User: An isoleucine that offers a binder both its side chain and its backbone sits in this site on GreA, a transcription elongation factor from the Patescibacteria group. The binder is an 80-residue helical miniprotein.

Target: MQVPIRKGGKYTNTPKDPYITQERYNALEAEIVSIKKRRPAVIEETQAHAAMGDFSENVEYQLAKRKLRGMNGAIERIEKELKNAIIIPKDAKTDQVRIGHTVDILFNGKEKTFTILGANEADPAKRIISHLSPIGESLLGKKVGETFDAQINDKIIPCEIVHINSYIKK

Starting binder: SSLKYPVFDQLILIEDEVEDMPAEEAIIYIYEQMEKLYRQIIEEAEEEEEDEEEMEELKQKLLQWFQELLEEVLEEKEEQ

Modelled complex:
Amino acid sequence: MQVPIRKGGKYTNTPKDPYITQERYNALEAEIVSIKKRRPAVIEETQAHAAMGDFSENVEYQLAKRKLRGMNGAIERIEKELKNAIIIPKDAKTDQVRIGHTVDILFNGKEKTFTILGANEADPAKRIISHLSPIGESLLGKKVGETFDAQINDKIIPCEIVHINSYIKK
Amino acid sequence: SSLKYPVFDQLILIEDEVEDMPAEEAIIYIYEQMEKLYRQIIEEAEEEEEDEEEMEELKQKLLQWFQELLEEVLEEKEEQ
């Protein structure tokens, strides 16, 4: 099964993966408030370097402008993510694998545990996979005891659902 | 398909394969897989003009994952 390409360029109006946890939503709200609080001081810093200094000295001004541009970009990204957000429920029924679940599987005969979240929160170090990844998509809708073959590169890996837990871990 | 989605599945497979390797072999394999995946990310990001911030986040997550896997392998070897 082919995983579709979700986005091509940064200027599309097509939303990225809207699924996020409440925890990420709250963190993004706090981050944008923090950026907006700091932004006026960075604007004043930019203006001060442009006006006060040695007019032939551009380094401080260019650094301040770059910082301000970064803050503006972060605000835009965060606002779009918050506006498009669909909160992953913490209490979804465990009758089948759903986004937000932690799933124990047999992967090639060995027990592995993964949490399935949105693409924006996928983190391999924390064993969090995206519901959009090939194995994440294969897991969705499966019931305990169901088997399937995961295709990773050119390998086909036999898998079985062992347990489904209604749990989101940060 | 987008590189970022299949990359995480590849990490699952890499971890599974490392579990069955002697530590000396696992260390070499980890560095080889890290270089391969990093090259894939750079090439695909250049061709598809992916969001630079998203690609940097992916690179950082991959680096952290490989470092932690390498540390686990080294700890297990020392205990043996």

Model: That is the target's I135, which faces the binder's first helix. All structures and binding outcomes here are computed, with no experiment behind them. Each trial modifies the incumbent, the best design so far.

User: The first trial makes D9E, Q10G, E17I and E49V. D9 hydrogen-bonds to the target's S133 and I135 backbone, Q10 touches N153, E17 pairs with K155, and loop residue E49 has no steady partner. Would you expect a looser hold?

Model: Yes, far looser, with no reliable pose predicted. Three contacting residues change together, so none can be singled out.

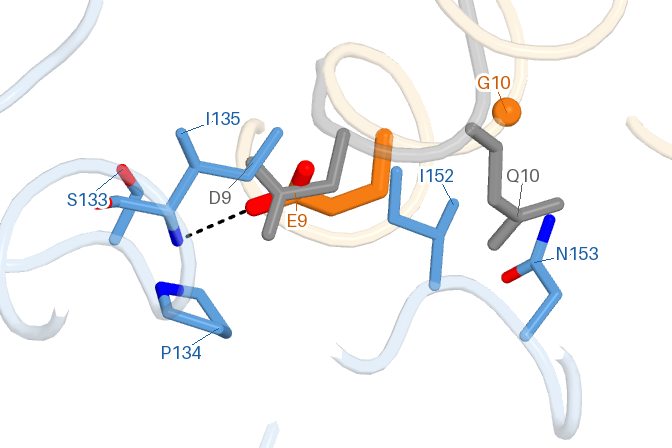
D9E and Q10G near the target's S133, I135 and N153, with old side chains gray, new ones orange and target residues blue. In every panel, a dashed line is a polar contact in that particular model; only those that persist from model to model count as bonds in the text.

User: In helix 3, W65 rests on the target's P124. True or false: W65F favors binding.

Model: True, as predicted, and it is carried forward. F65 still meets P124, while the binder's K4 and Q10 gain hydrogen bonds and D9 loses one. The smaller ring may let the helices settle better.

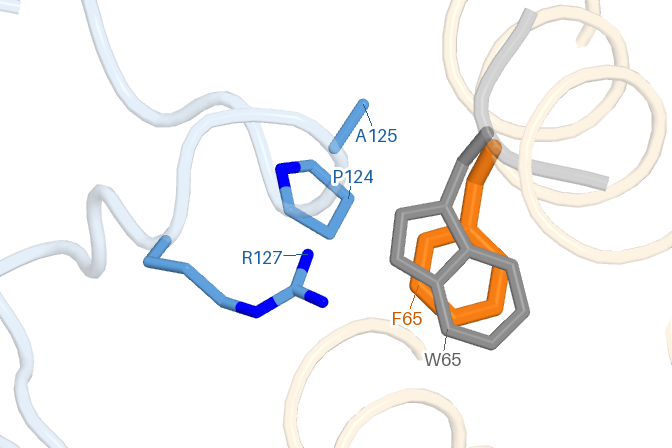
W65F beside the target's P124, A125 and R127.

User: Next come Y5L, D9V, E17Q and K61Y. Y5 lies against the target's A119 and L132, D9 bonds to I135, E17 to K155, and K61 to the A122 backbone. What is the expected effect?

Model: Greatly diminished binding, with no dependable pose. Valine cannot make D9's hydrogen bond, which is one possible cause.

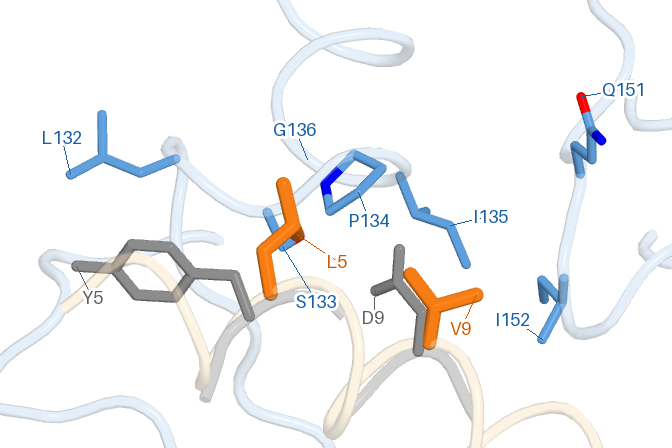
Y5L and D9V, overlaid on the earlier pose, near the target's L132, S133 and I135.

User: F8L, D9L, L13W and E15W: keep or toss? F8 touches the target's A122 and P124, D9 holds I135, L13 meets I152 and I157, and E15 pairs with R127.

Model: Toss; predicted binding is far worse and the pose uncertain. Two tryptophans may crowd the interface, and D9's bond is again impossible.

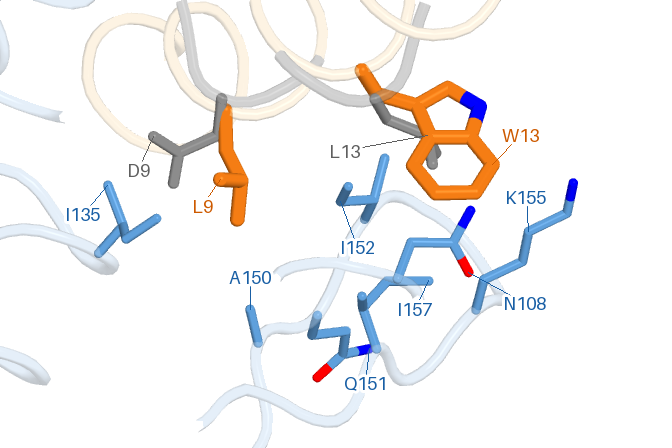
L13W and D9L near the target's I135, I152 and I157.

User: Do D9N, K61A and E68I damage the interface? D9 and K61 bond to the target's backbone, and E68 grazes A125.

Model: Yes, binding likely suffers badly, and no convincing pose emerges. Every replacement of D9 has fared poorly, suggesting that aspartate's length and charge suit the backbone NH of I135, though none was tried alone.

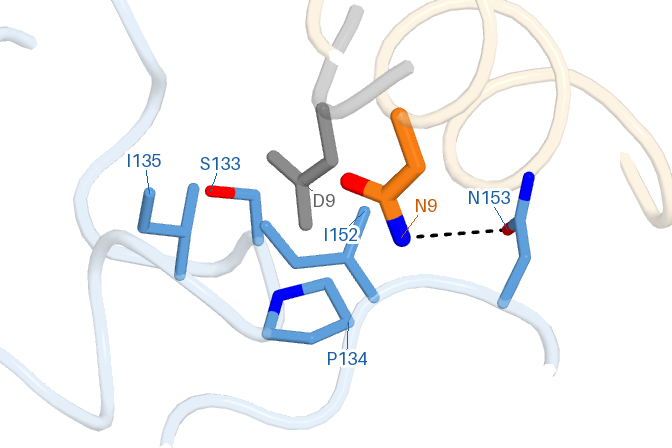
D9N near the target's S133, P134 and I135.

User: D16 touches the target's F107 and forms salt bridges with K110 and K112. Would D16F help or hurt?

Model: Hurt, by prediction. F16 reaches F107, N108 and K110, but both bridges go and the pose shifts. The ring may fit poorly here.

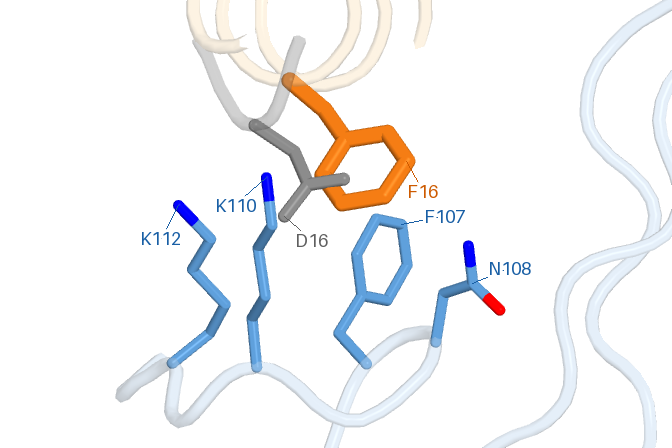
D16F among the target's F107, N108, K110 and K112.

User: L11 touches the target's P124, while E32 in helix 2 has no steady contact. Would you expect L11M with E32K to loosen the hold?

Model: No, the modelled hold is about the same, so the incumbent stays. M11 keeps the P124 contact, presumably as one hydrophobic chain serving for another, and K32 finds no partner.

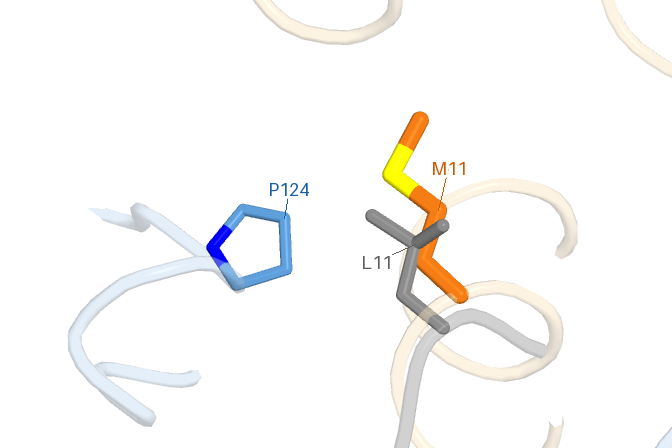
L11M beside the target's P124.

User: E78, late in helix 3, has no lasting target contact. True or false: E78G favors binding.

Model: False; predicted binding hardly changes, and it is not adopted. G78 is likewise away from the interface.

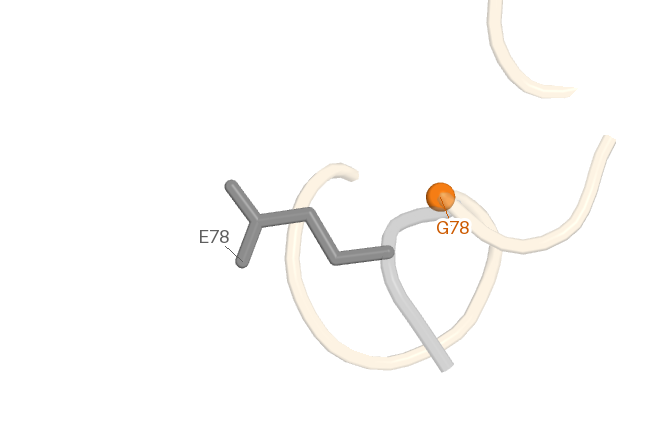
E78G, with the old binder overlaid on the new pose and no target residue close enough to draw.

User: What is expected from S2Y, P6M and Q40M? Only P6 reaches the target, brushing P134.

Model: Enhanced binding, giving a new incumbent. The pose shifts, Y2 meets the target's Y11, and M6's backbone bonds to N153, while M40 makes no steady contact. Removing proline may also steady helix 1, but the credit cannot be divided.

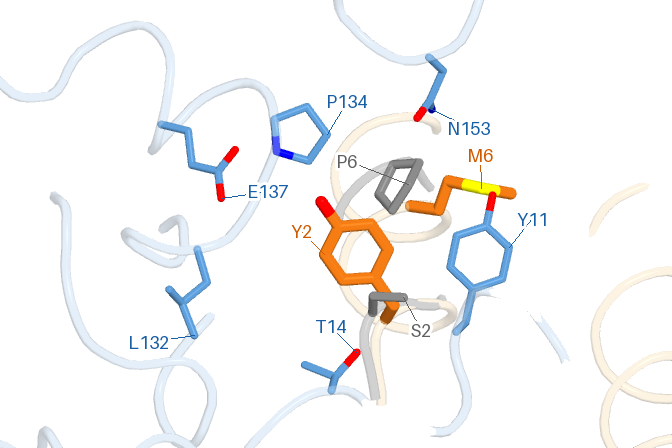
P6M and S2Y near the target's Y11, P134 and N153.

User: Q10 now hydrogen-bonds to the target's N153, and D16 still touches F107 and bridges K110 and K112. Q10M with D16I: keep or toss?

Model: Keep; predicted binding improves. M10 lies against N153, and I16 meets F107, K112 and R127 while retaining the backbone bond to K110. The binder's M6 settles onto P134, I152 and N153. So the bridges at 16 appear dispensable, and isoleucine may fit better than phenylalanine, although M10 could account for the gain.

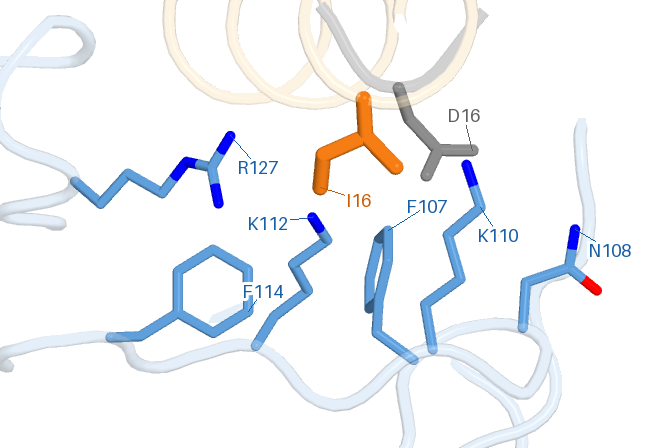
D16I among the target's F107, K110, K112 and R127.

User: Do M6Q, F8M and E19R damage the interface? M6 covers the target's P134 and I152, F8 touches A122 and P124, and E19 pairs with K110, K112 and R127.

Model: Yes, severely, with no trustworthy pose predicted. Arginine may be repelled by that basic cluster, and two hydrophobic contacts change too.

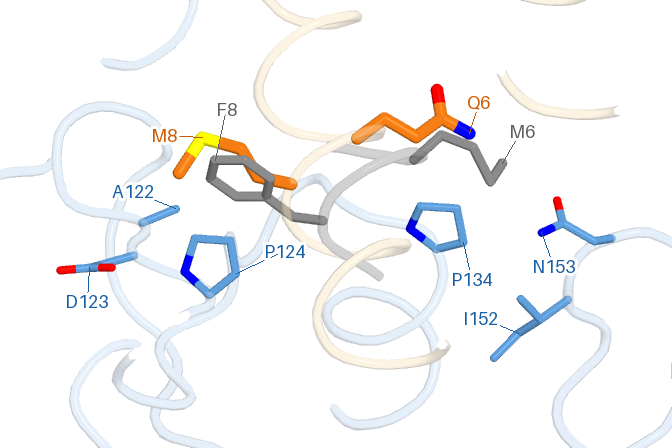
M6Q and F8M near the target's A122, P124, P134 and I152.

User: Would F8V, L11K, E19D and E68D help or hurt? F8 and L11 flank the target's P124, E19 faces the basic cluster, and E68 has no steady partner.

Model: Hurt greatly; the prediction finds no firm pose. Losing a ring and adding a charge beside P124 may spoil its hydrophobic cover, and aspartate has less reach than glutamate.

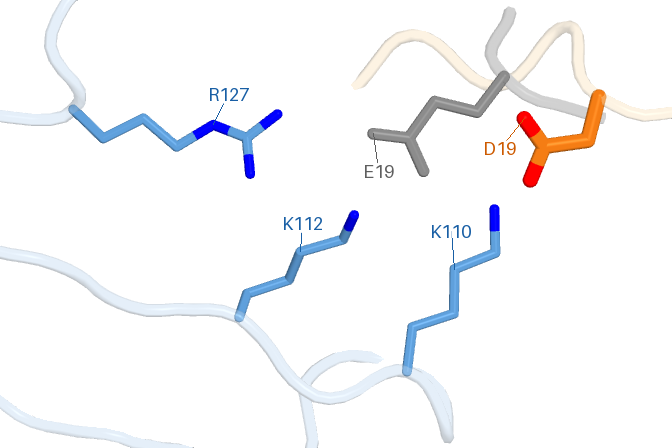
E19D, overlaid on the earlier pose, near the target's K110, K112 and R127.

User: L13 nestles among the target's F107, I152, K155 and I157, and K36 skims N153 and D154. Would you expect L13R with K36E to loosen the hold?

Model: Yes, drastically, leaving no credible predicted pose. Plausibly, arginine brings charge into a greasy hollow while glutamate repels D154.

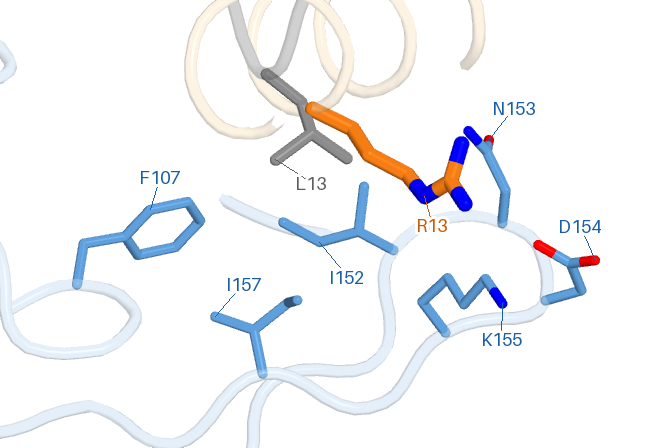
L13R among the target's F107, I152, K155 and I157.

User: Y2 now touches the target's P134, Y5 lies along A119, S130, L132 and S133, F8 meets A122 and P124, and K59 has no steady contact. True or false: Y2R, Y5L, F8Y and K59T favor binding.

Model: True in the prediction, and all four are carried forward. R2 bonds to the L132 backbone and pairs with E137, L5 and Y8 keep their predecessors' partners, and T59 stays free. The binder's K61 gains D123 and P124. The new polar contacts may help, though no substitution is isolated. Y5L, part of an earlier losing set, is tolerated here.

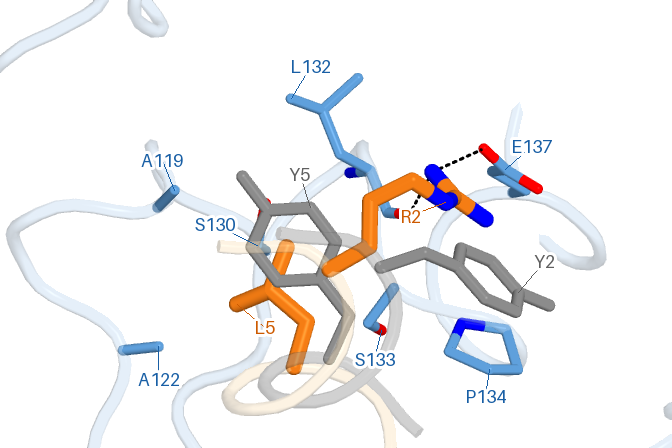
Y5L and Y2R near the target's A119, L132, P134 and E137.

User: V7 makes no steady target contact. What is the expected effect of V7I?

Model: Essentially none, so the incumbent stays. I7 finds no partner either, and K61 loses D123 and P124 without evident cost.

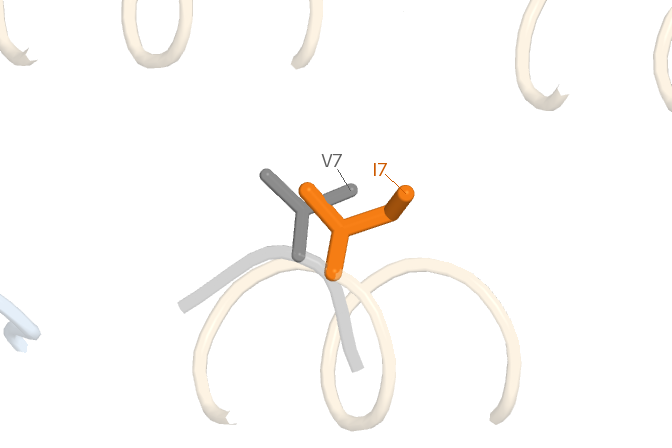
V7I, with no target residue close enough to draw.

User: E78 still has no target partner. E78G on this incumbent: keep or toss?

Model: Either; predicted binding is about level, and E78 remains. Glycine adds no contact, probably being too distant to matter.

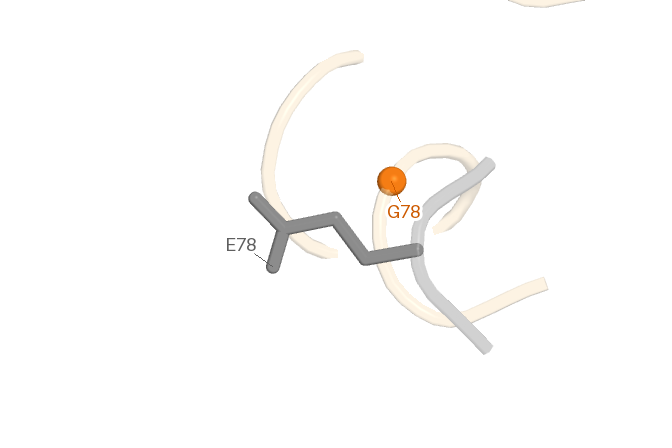
E78G, with no target residue near enough to show.

User: Which design is best overall, and what does this target want?

Model: The best carries S2R, Y5L, P6M, F8Y, Q10M, D16I, Q40M, K59T and W65F. Its predicted interface is confident and far better than the starting one.

Final binder: SRLKLMVYDMLILIEIEVEDMPAEEAIIYIYEQMEKLYRMIIEEAEEEEEDEEEMEELTQKLLQFFQELLEEVLEEKEEQ

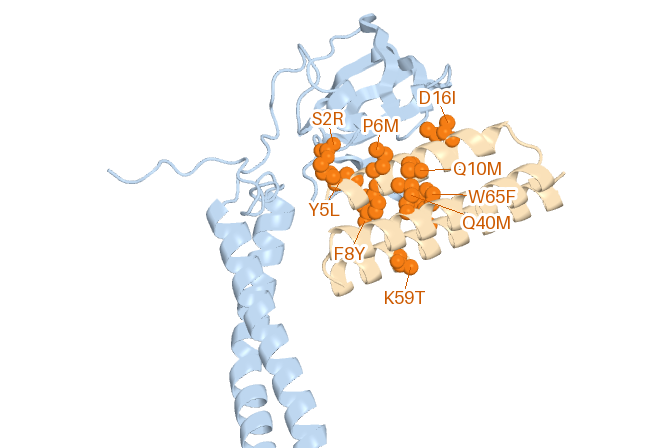
The final complex, with the target pale blue, the binder pale orange and side chains that differ from the start as orange spheres.

The predictions favor a first helix that holds D9 against the target's S133 and I135 backbone, surrounded by hydrophobic binder residues: L5, M6, M10, I12, L13 and I16. The target's P124 suits a ring at binder position 8, leucine or methionine at 11, and phenylalanine over tryptophan at 65. Around the rim, they favor complementary charges: the binder's E15, E17, E19 and D20 facing the target's R127, K155, K110 and K112, with R2 facing E137 and K36 facing D154.

They disfavor phenylalanine at 16. On the weaker evidence of combined substitutions, avoid replacing D9, losing the ring at 8, putting charge at 11 or 13, enlarging 13, or reversing the charge at 19 or 36.